Shaping an antibody against a DUF2185 protein

The surface this antibody Fv covers, on a DUF2185 domain-containing protein from Comamonadaceae, takes in a run of acidic residues, a hydrophobic patch on strands, and a loop near the start of the chain. All structures and binding effects described here are computed, not measured.

Target: MTWNFLQPRNLAVITTNRVVAGENEVLHVSHDEDDGGWQFLDGAAFAEADALVVGLGRMIDSDPTLAELADLPEGFVAKRRSKSDAWVRERRV

Starting design: VH: QVQLQQSGAELVKPGASVKLSCKASGYIKPYVFINWVRQRPEQGLEWIGWIRLSSGETQYNEKFKGKATLTTDTSSSTAYMQLSRLTSEDSAVYFCARSGVNKVFTYWGQGTLVTVSA VL: DIVMTQSPATLSVTPGDRVSLSCRASQSVEESLHWYQQKSHESPRLLIKYAKILASGIPSRFSGSGSGSDFTLSINSVEPEDVGVYYCQNTYSTPWTFGAGTKLELK

Here is the predicted structure of the unmutated complex.
């Protein structure tokens, strides 16, 4: 698989225990302007204790449909209703 | 808007301690870290350590263990650094810098000058 | 500790010049190398992250290249406001060491 992100595979990114466990799909992705970081979330509310740090490469390997977001600019969020639906991008207000 | 506001300049005598503060605004997610960096006169930058604002978890540069103690007040989003047993070699500007999990220092405070003089 | 060696120590330039600043790590830091600019009487400012990614708000005349142990910051047409000291930083392993800096000054 071709690596299309500007960021390296070992970039640390935020996700949740439910996503890592395979219980929930990634449905909300943000590329944050406050620190240039990425979050890969299921869109449900979660406690801070449920947050995890993993490598960007691990997220893409587990769900290759995330690779489409390689060009998501800082300050933007991408959301989808399911893994089979298209991403909708919007600037975080 | 992310901003880091540092406490004012300190003039202290050798042997004293000083406690510097760095108030962060714009906290919006898990894993916000405040890093501390020393810059002595006509010298480069030295990383002292970081503290995670939400938990108080820390990591120190071994060079500064025993010299620097990092704490946080999560209710005010303020990080503190206490410098102990000051000598003239501790005279410097001390910066705080915000990072996420990748430790890229995206925002910096204005710096606090510490002068240790007999 | 990973030692970051910057060269040259001082670079005298004329506006419009194309310049390159070198940073060498004592061991591989992969792509975990970042560049900061510090102007006189100011805090450092992030310029480049992960060797080659331009930080938000930084003019496109700045670019970075390299991986492993050899890195370059380039300014393709120096502006007078680029005067200052440029630092590289390792975030591959603690401590997060900085180079000694390259001072960019006008002739």

Numbering is sequential along each chain. Antibody residues are labelled heavy or light, and the rest are the target's. Each step starts from the running best, and only improvements carry forward.

Step 1 pairs heavy R52N, at a salt bridge to E48, with heavy Y107G, whose tyrosine touches D34 and hydrogen-bonds to the E33 backbone. Against the starting design, the predicted hold is neither firmer nor looser. The asparagine only grazes E48 and the glycine loses contact, so both original side chains appear dispensable.

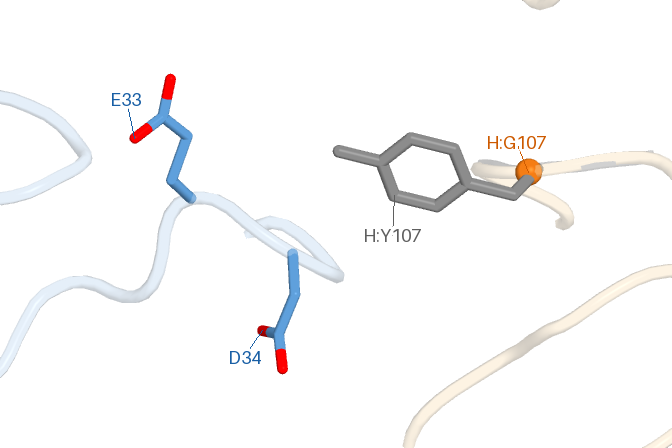
Heavy Y107G beside E33 and D34, with the old side chain gray, the new residue orange and target residues blue. The close-ups each come from a single predicted structure, whose polar contacts are dashed; some don't hold up in repeat predictions, and the text doesn't count them.

Step 2 tries heavy S54D, heavy N102Y and light Y50R. The serine hydrogen-bonds to E48, the asparagine meets L11 and bonds to the A12 backbone, and the tyrosine covers P8 and L11. Predicted affinity comes out lower. The new tyrosine keeps the backbone bond and reaches D35 through G37, but the aspartate faces a like charge at E48 and the arginine loses contact. Any of these could be costly.

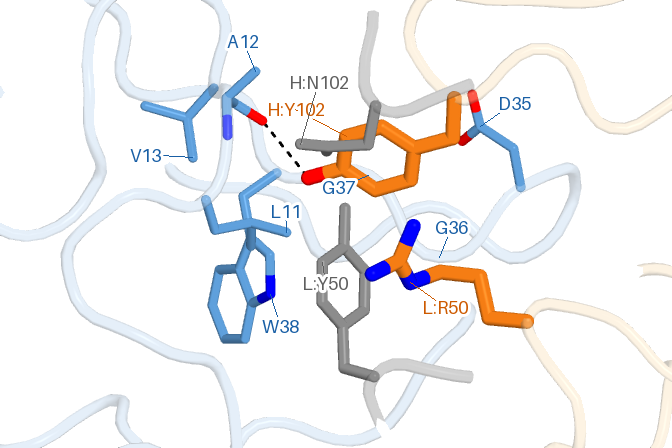
Heavy N102Y and light Y50R, with L11 through V13 and D35 through W38.

Step 3 makes heavy Y31F and light E31D. The tyrosine rests on I14 and V53 and bonds to the A51 backbone, while the glutamate skims P8. The computed effect on binding is neutral. Phenylalanine lies against I14, A51, L52 and V53, and aspartate against P8, suggesting the hydroxyl is unnecessary.

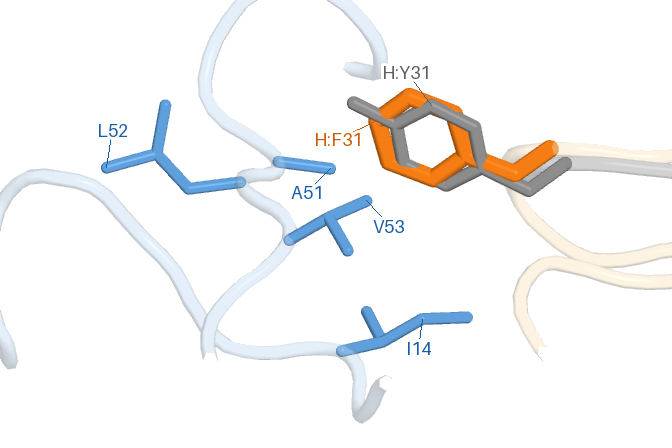
Heavy Y31F with I14, A51, L52 and V53.

Step 4 combines heavy Y31F with heavy T106Y and light Y92W. The threonine, in CDR-H3, touches D35 and bonds to the D34 backbone; light Y92 has no lasting contact. The modelled hold is firmer, and this becomes the running best. Phenylalanine stays on its patch, tryptophan brushes N10, and heavy Y106 spans D34 through G36 and hydrogen-bonds to E74. That wider reach may help, though no swap is isolated.

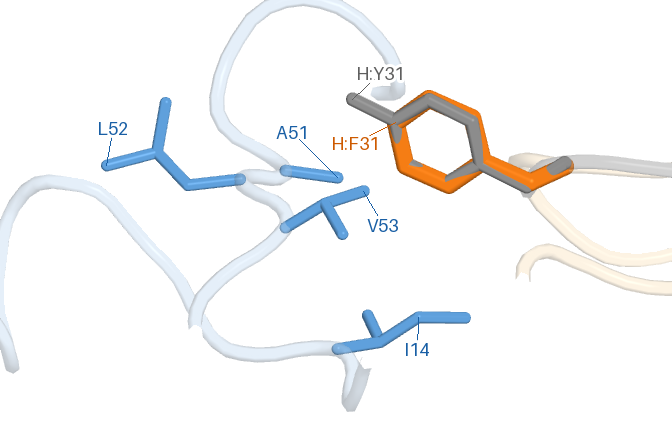
Heavy Y31F beside I14, A51, L52 and V53.

Step 5 introduces heavy Y27L, where the ring leans on D34, and heavy R52K, at the E48 salt bridge. Expected affinity stays about where it was. Lysine preserves the bridge, leucine leaves D34, and heavy N102 lets go of A12. Neither lost contact seems essential.

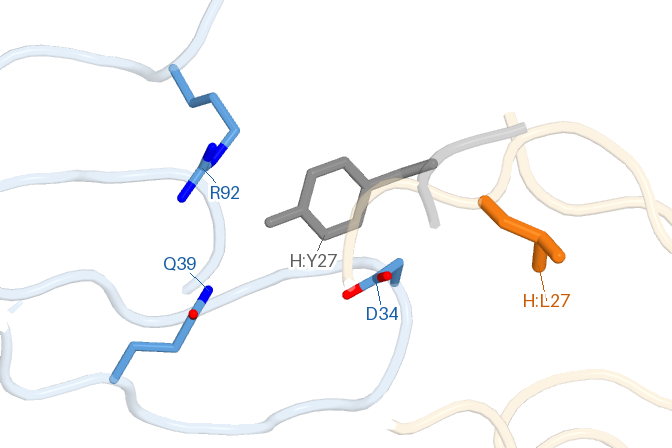
Heavy Y27L with D34, Q39 and R92.

Step 6 changes two residues on the hydrophobic patch, heavy F31V and heavy V101L, and adds heavy Y107N beside E33 and D34. The predicted effect is strongly unfavorable for binding. Leucine keeps A12 and V53 and gains I14, but valine loses the patch and asparagine scarcely reaches D34. Since heavy Y107 was spared easily in step 1, the missing heavy F31 ring is a likelier cause.

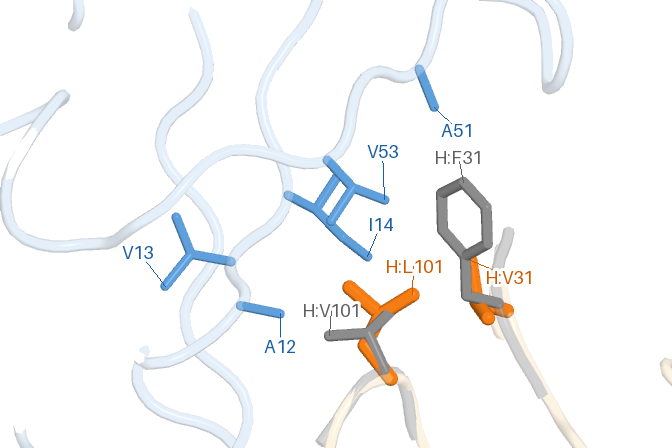
Heavy V101L and heavy F31V with A12, I14, A51 and V53.

Step 7 makes light S32H and light W96Y, at positions without a steady target partner. The computed hold is firmer, and both swaps join the running best. The histidine, in CDR-L1, settles against N10 and hydrogen-bonds to it, and light E30 regains a bond there. Light Y96 remains out of contact, so engaging N10 is the probable benefit.

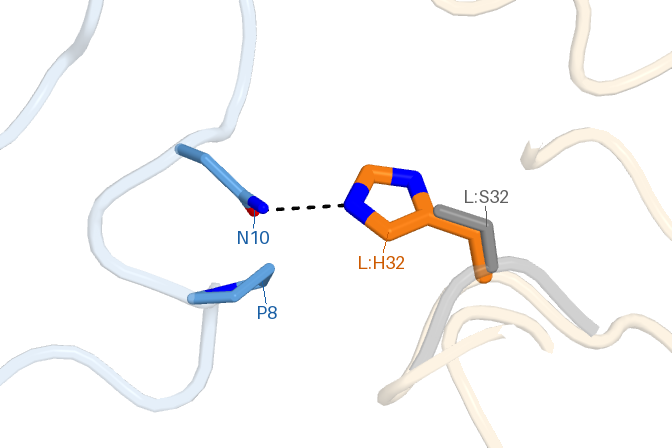
Light S32H with P8 and N10.

Step 8 tests heavy N102W, at L11 and A12, with light E31M, whose glutamate now rests on P8. Predicted affinity falls far lower. Tryptophan trades A12 for D35 through G37, methionine loses P8, and the antibody shifts on the target. The large ring may not fit the original arrangement.

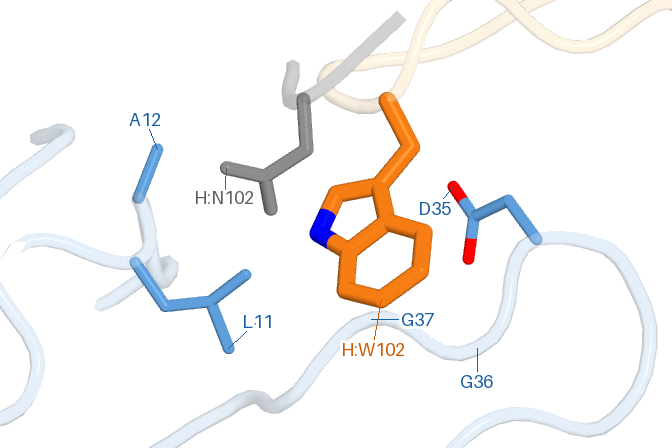
Heavy N102W with L11, A12 and D35 through G37.

Step 9 brings heavy Y106D, light E30D and light Y50F. The old residues meet, respectively, D34 through G36 plus E74, then N10, then P8 and L11. The modelled effect is unfavorable for binding. Both light swaps keep their contacts, whereas heavy D106 loses E74 and sits close to D34 and D35. Repulsion between carboxylates is a plausible cause.

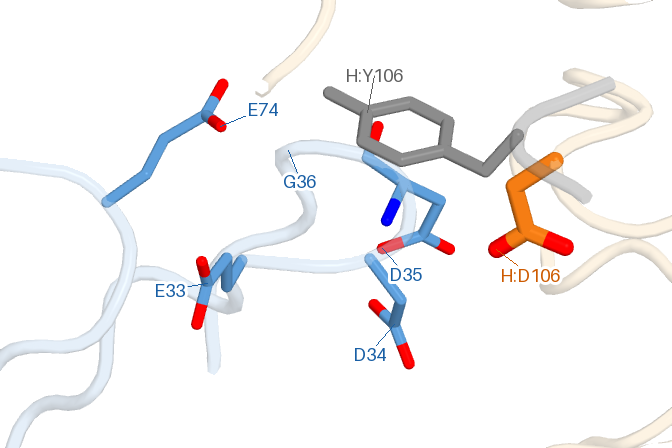
Heavy Y106D with E33 through G36 and E74.

Step 10 makes heavy K29N, heavy S99Y and heavy G100N. The lysine, in CDR-H1, forms salt bridges with D32, D34 and D35; the other two just skim D35. The predicted hold is far looser. Heavy N100 meets D35 and heavy Y99 finds no partner, while the lysine's bridges vanish along with those of heavy R52 and heavy R98. Stripping positive charge from this acidic cluster probably accounts for much of the loss.

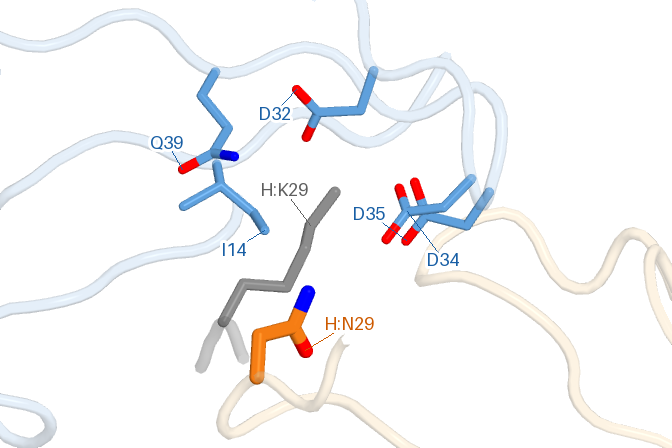
Heavy K29N with D32, D34 and D35.

Step 11 joins heavy Y106D, again at the acidic loop and E74, to heavy S54G and light S56K. The heavy serine bonds to E48 and the light one grazes E74. Expected affinity is much lower. Aspartate retains only D35, glycine gives up E48, and lysine merely brushes E33. The lost hydrogen bond may compound the cost of an acid among acids.

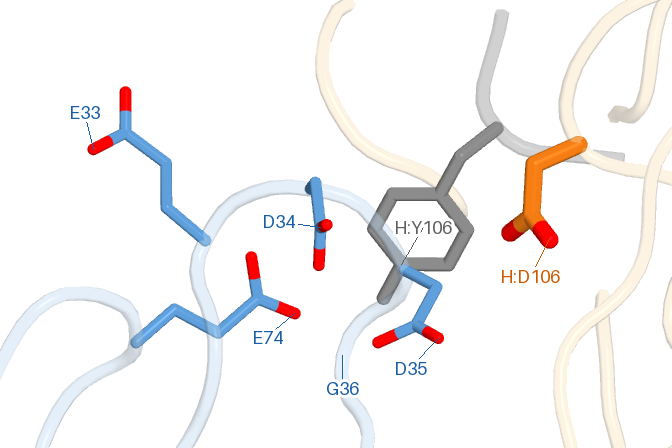
Heavy Y106D beside E33, D34, D35, G36 and E74.

Step 12 tries heavy K29R at the aspartate cluster, heavy R98F at a salt bridge to D34, and heavy S99N at the edge of D35. The computed effect on binding is unfavorable. Heavy R29 keeps the lysine's bridges, but phenylalanine only leans on D35 and asparagine makes no lasting contact. Losing the charge of heavy R98 is the likeliest reason.

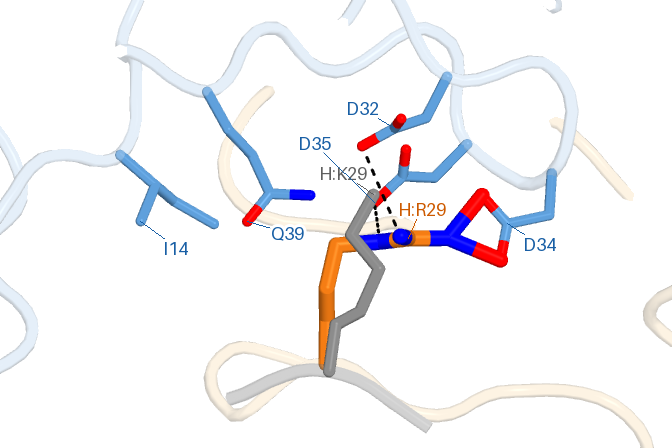
Heavy K29R with D32, D34 and D35.

Step 13 pairs heavy N102H, at L11 and A12, with light H32S, at N10. Against the running best, the modelled hold is looser. Heavy H102 leaves A12 and bonds to the D35 and G37 backbones, while serine loses N10. This fits the reading of step 7, although the heavy swap may share the blame.

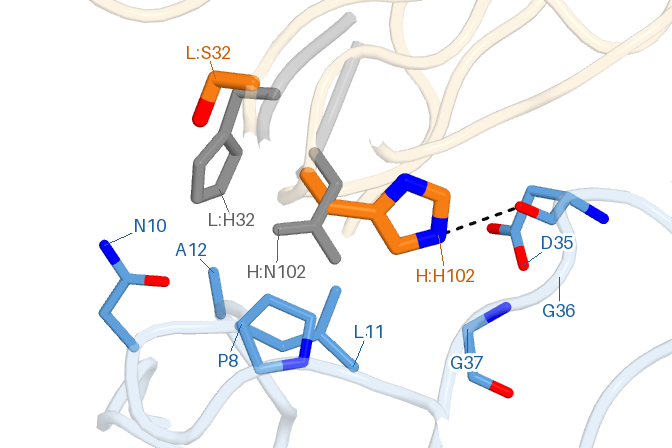
Heavy N102H and light H32S with N10 through A12 and D35 through G37.

Step 14 makes heavy R98Y, heavy G100E and heavy Y107R. The arginine bridges to D34, the glycine skirts D35, and the tyrosine meets E33 and D34. Predicted affinity drops. Heavy Y98 bonds to D35, heavy E100 lies against D35 and G37, heavy R107 is unengaged, and heavy K29 loses its D34 bridge. A less positive face probably suits this loop poorly.

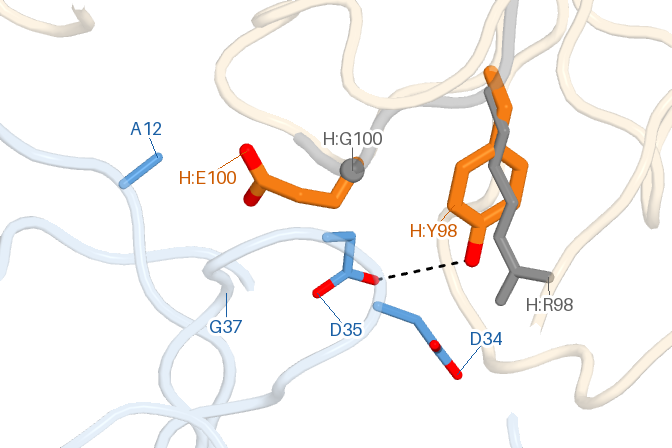
Heavy R98Y and heavy G100E with A12, D34, D35 and G37.

Step 15 introduces heavy P30I, light S93T and light T94L. The proline touches E48 and A51, while the two CDR-L3 residues have no regular partner. The predicted effect is favorable for binding, and all three enter the running best. Isoleucine keeps only E48 and the light pair stay out of contact, though nearby light W92 now rests on N10. The contacts do not clearly explain the gain.

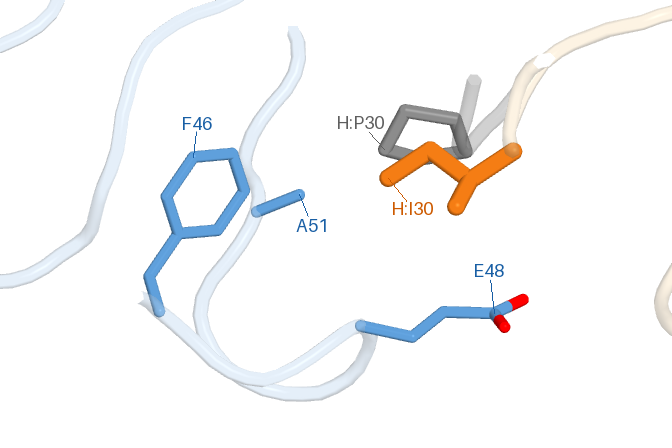
Heavy P30I with F46, E48 and A51.

Step 16 tests heavy Y106P, at the acidic loop and E74, with light Y50I, over P8 and L11. The computed hold is about as firm as before. Isoleucine keeps both partners, but proline retains only D34, while heavy V104 and light K49 pick up D35. These contacts may compensate; either way, the tyrosine's bond to E74 appears optional.

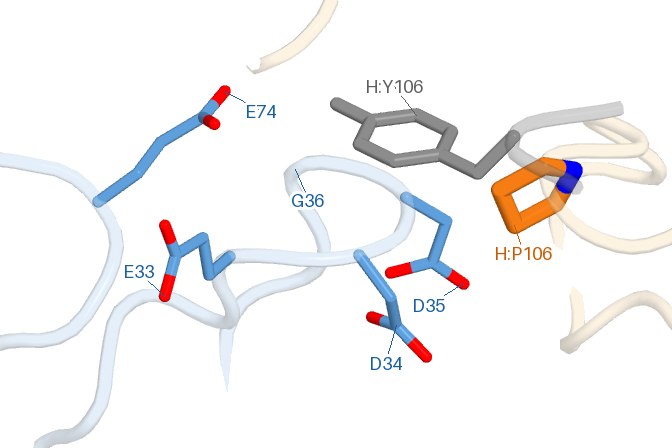
Heavy Y106P with E33 through G36 and E74.

Step 17 makes heavy G100W beside D35, heavy Y107F on D34, and light Y50R over P8 and L11. Expected affinity is lower. Tryptophan reaches I14, the aspartates, G37 and Q39, phenylalanine keeps D34, and arginine exchanges its nonpolar contacts for a bond to N10. The antibody moves, and heavy K29 loses its D35 bridge, so the added contacts may displace more useful ones.

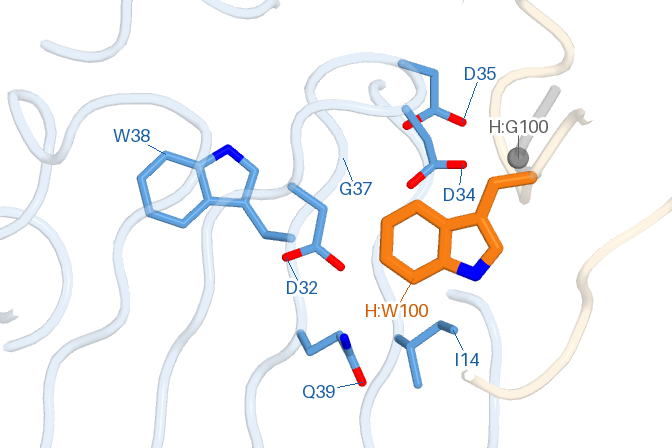
Heavy G100W with I14, D32, D34, D35 and G37 through Q39.

The best design overall comes from step 15 and is predicted to bind far better than the start, with a confidently modelled interface. It carries heavy P30I, heavy Y31F and heavy T106Y, plus the light swaps S32H, Y92W, S93T, T94L and W96Y.

Final design: VH: QVQLQQSGAELVKPGASVKLSCKASGYIKIFVFINWVRQRPEQGLEWIGWIRLSSGETQYNEKFKGKATLTTDTSSSTAYMQLSRLTSEDSAVYFCARSGVNKVFYYWGQGTLVTVSA VL: DIVMTQSPATLSVTPGDRVSLSCRASQSVEEHLHWYQQKSHESPRLLIKYAKILASGIPSRFSGSGSGSDFTLSINSVEPEDVGVYYCQNTWTLPYTFGAGTKLELK

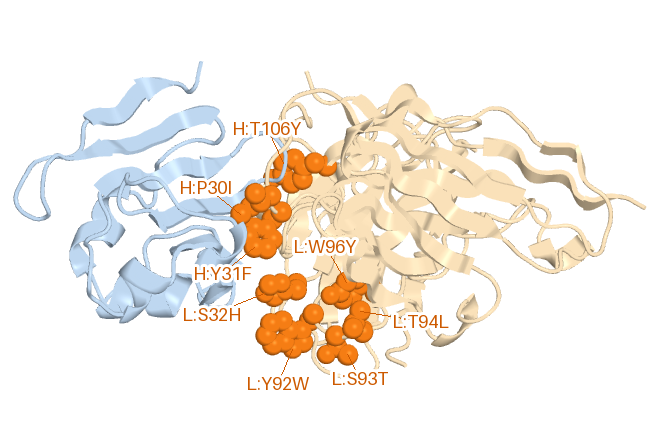
The final complex, with the target pale blue, the antibody pale orange and side chains that differ from the start as orange spheres.

Because the swaps come in groups, each position's preference is an inference. The predictions favor positive charge at heavy 29, facing D32, D34 and D35, and at heavy 98, facing D34. They favor an aromatic ring at heavy 31 on I14, A51 and V53, with heavy V101 alongside. On the early loop, they favor histidine at light 32 bonding to N10 and a largely nonpolar side chain at light 50 over P8 and L11. Tyrosine suits heavy 106, though proline is tolerated, and heavy 52 and heavy 107 allow some latitude. The changes to avoid, by these predictions, are acids at heavy 54 or heavy 106, arginine at light 50, larger residues in place of heavy G100, and rings in place of heavy N102.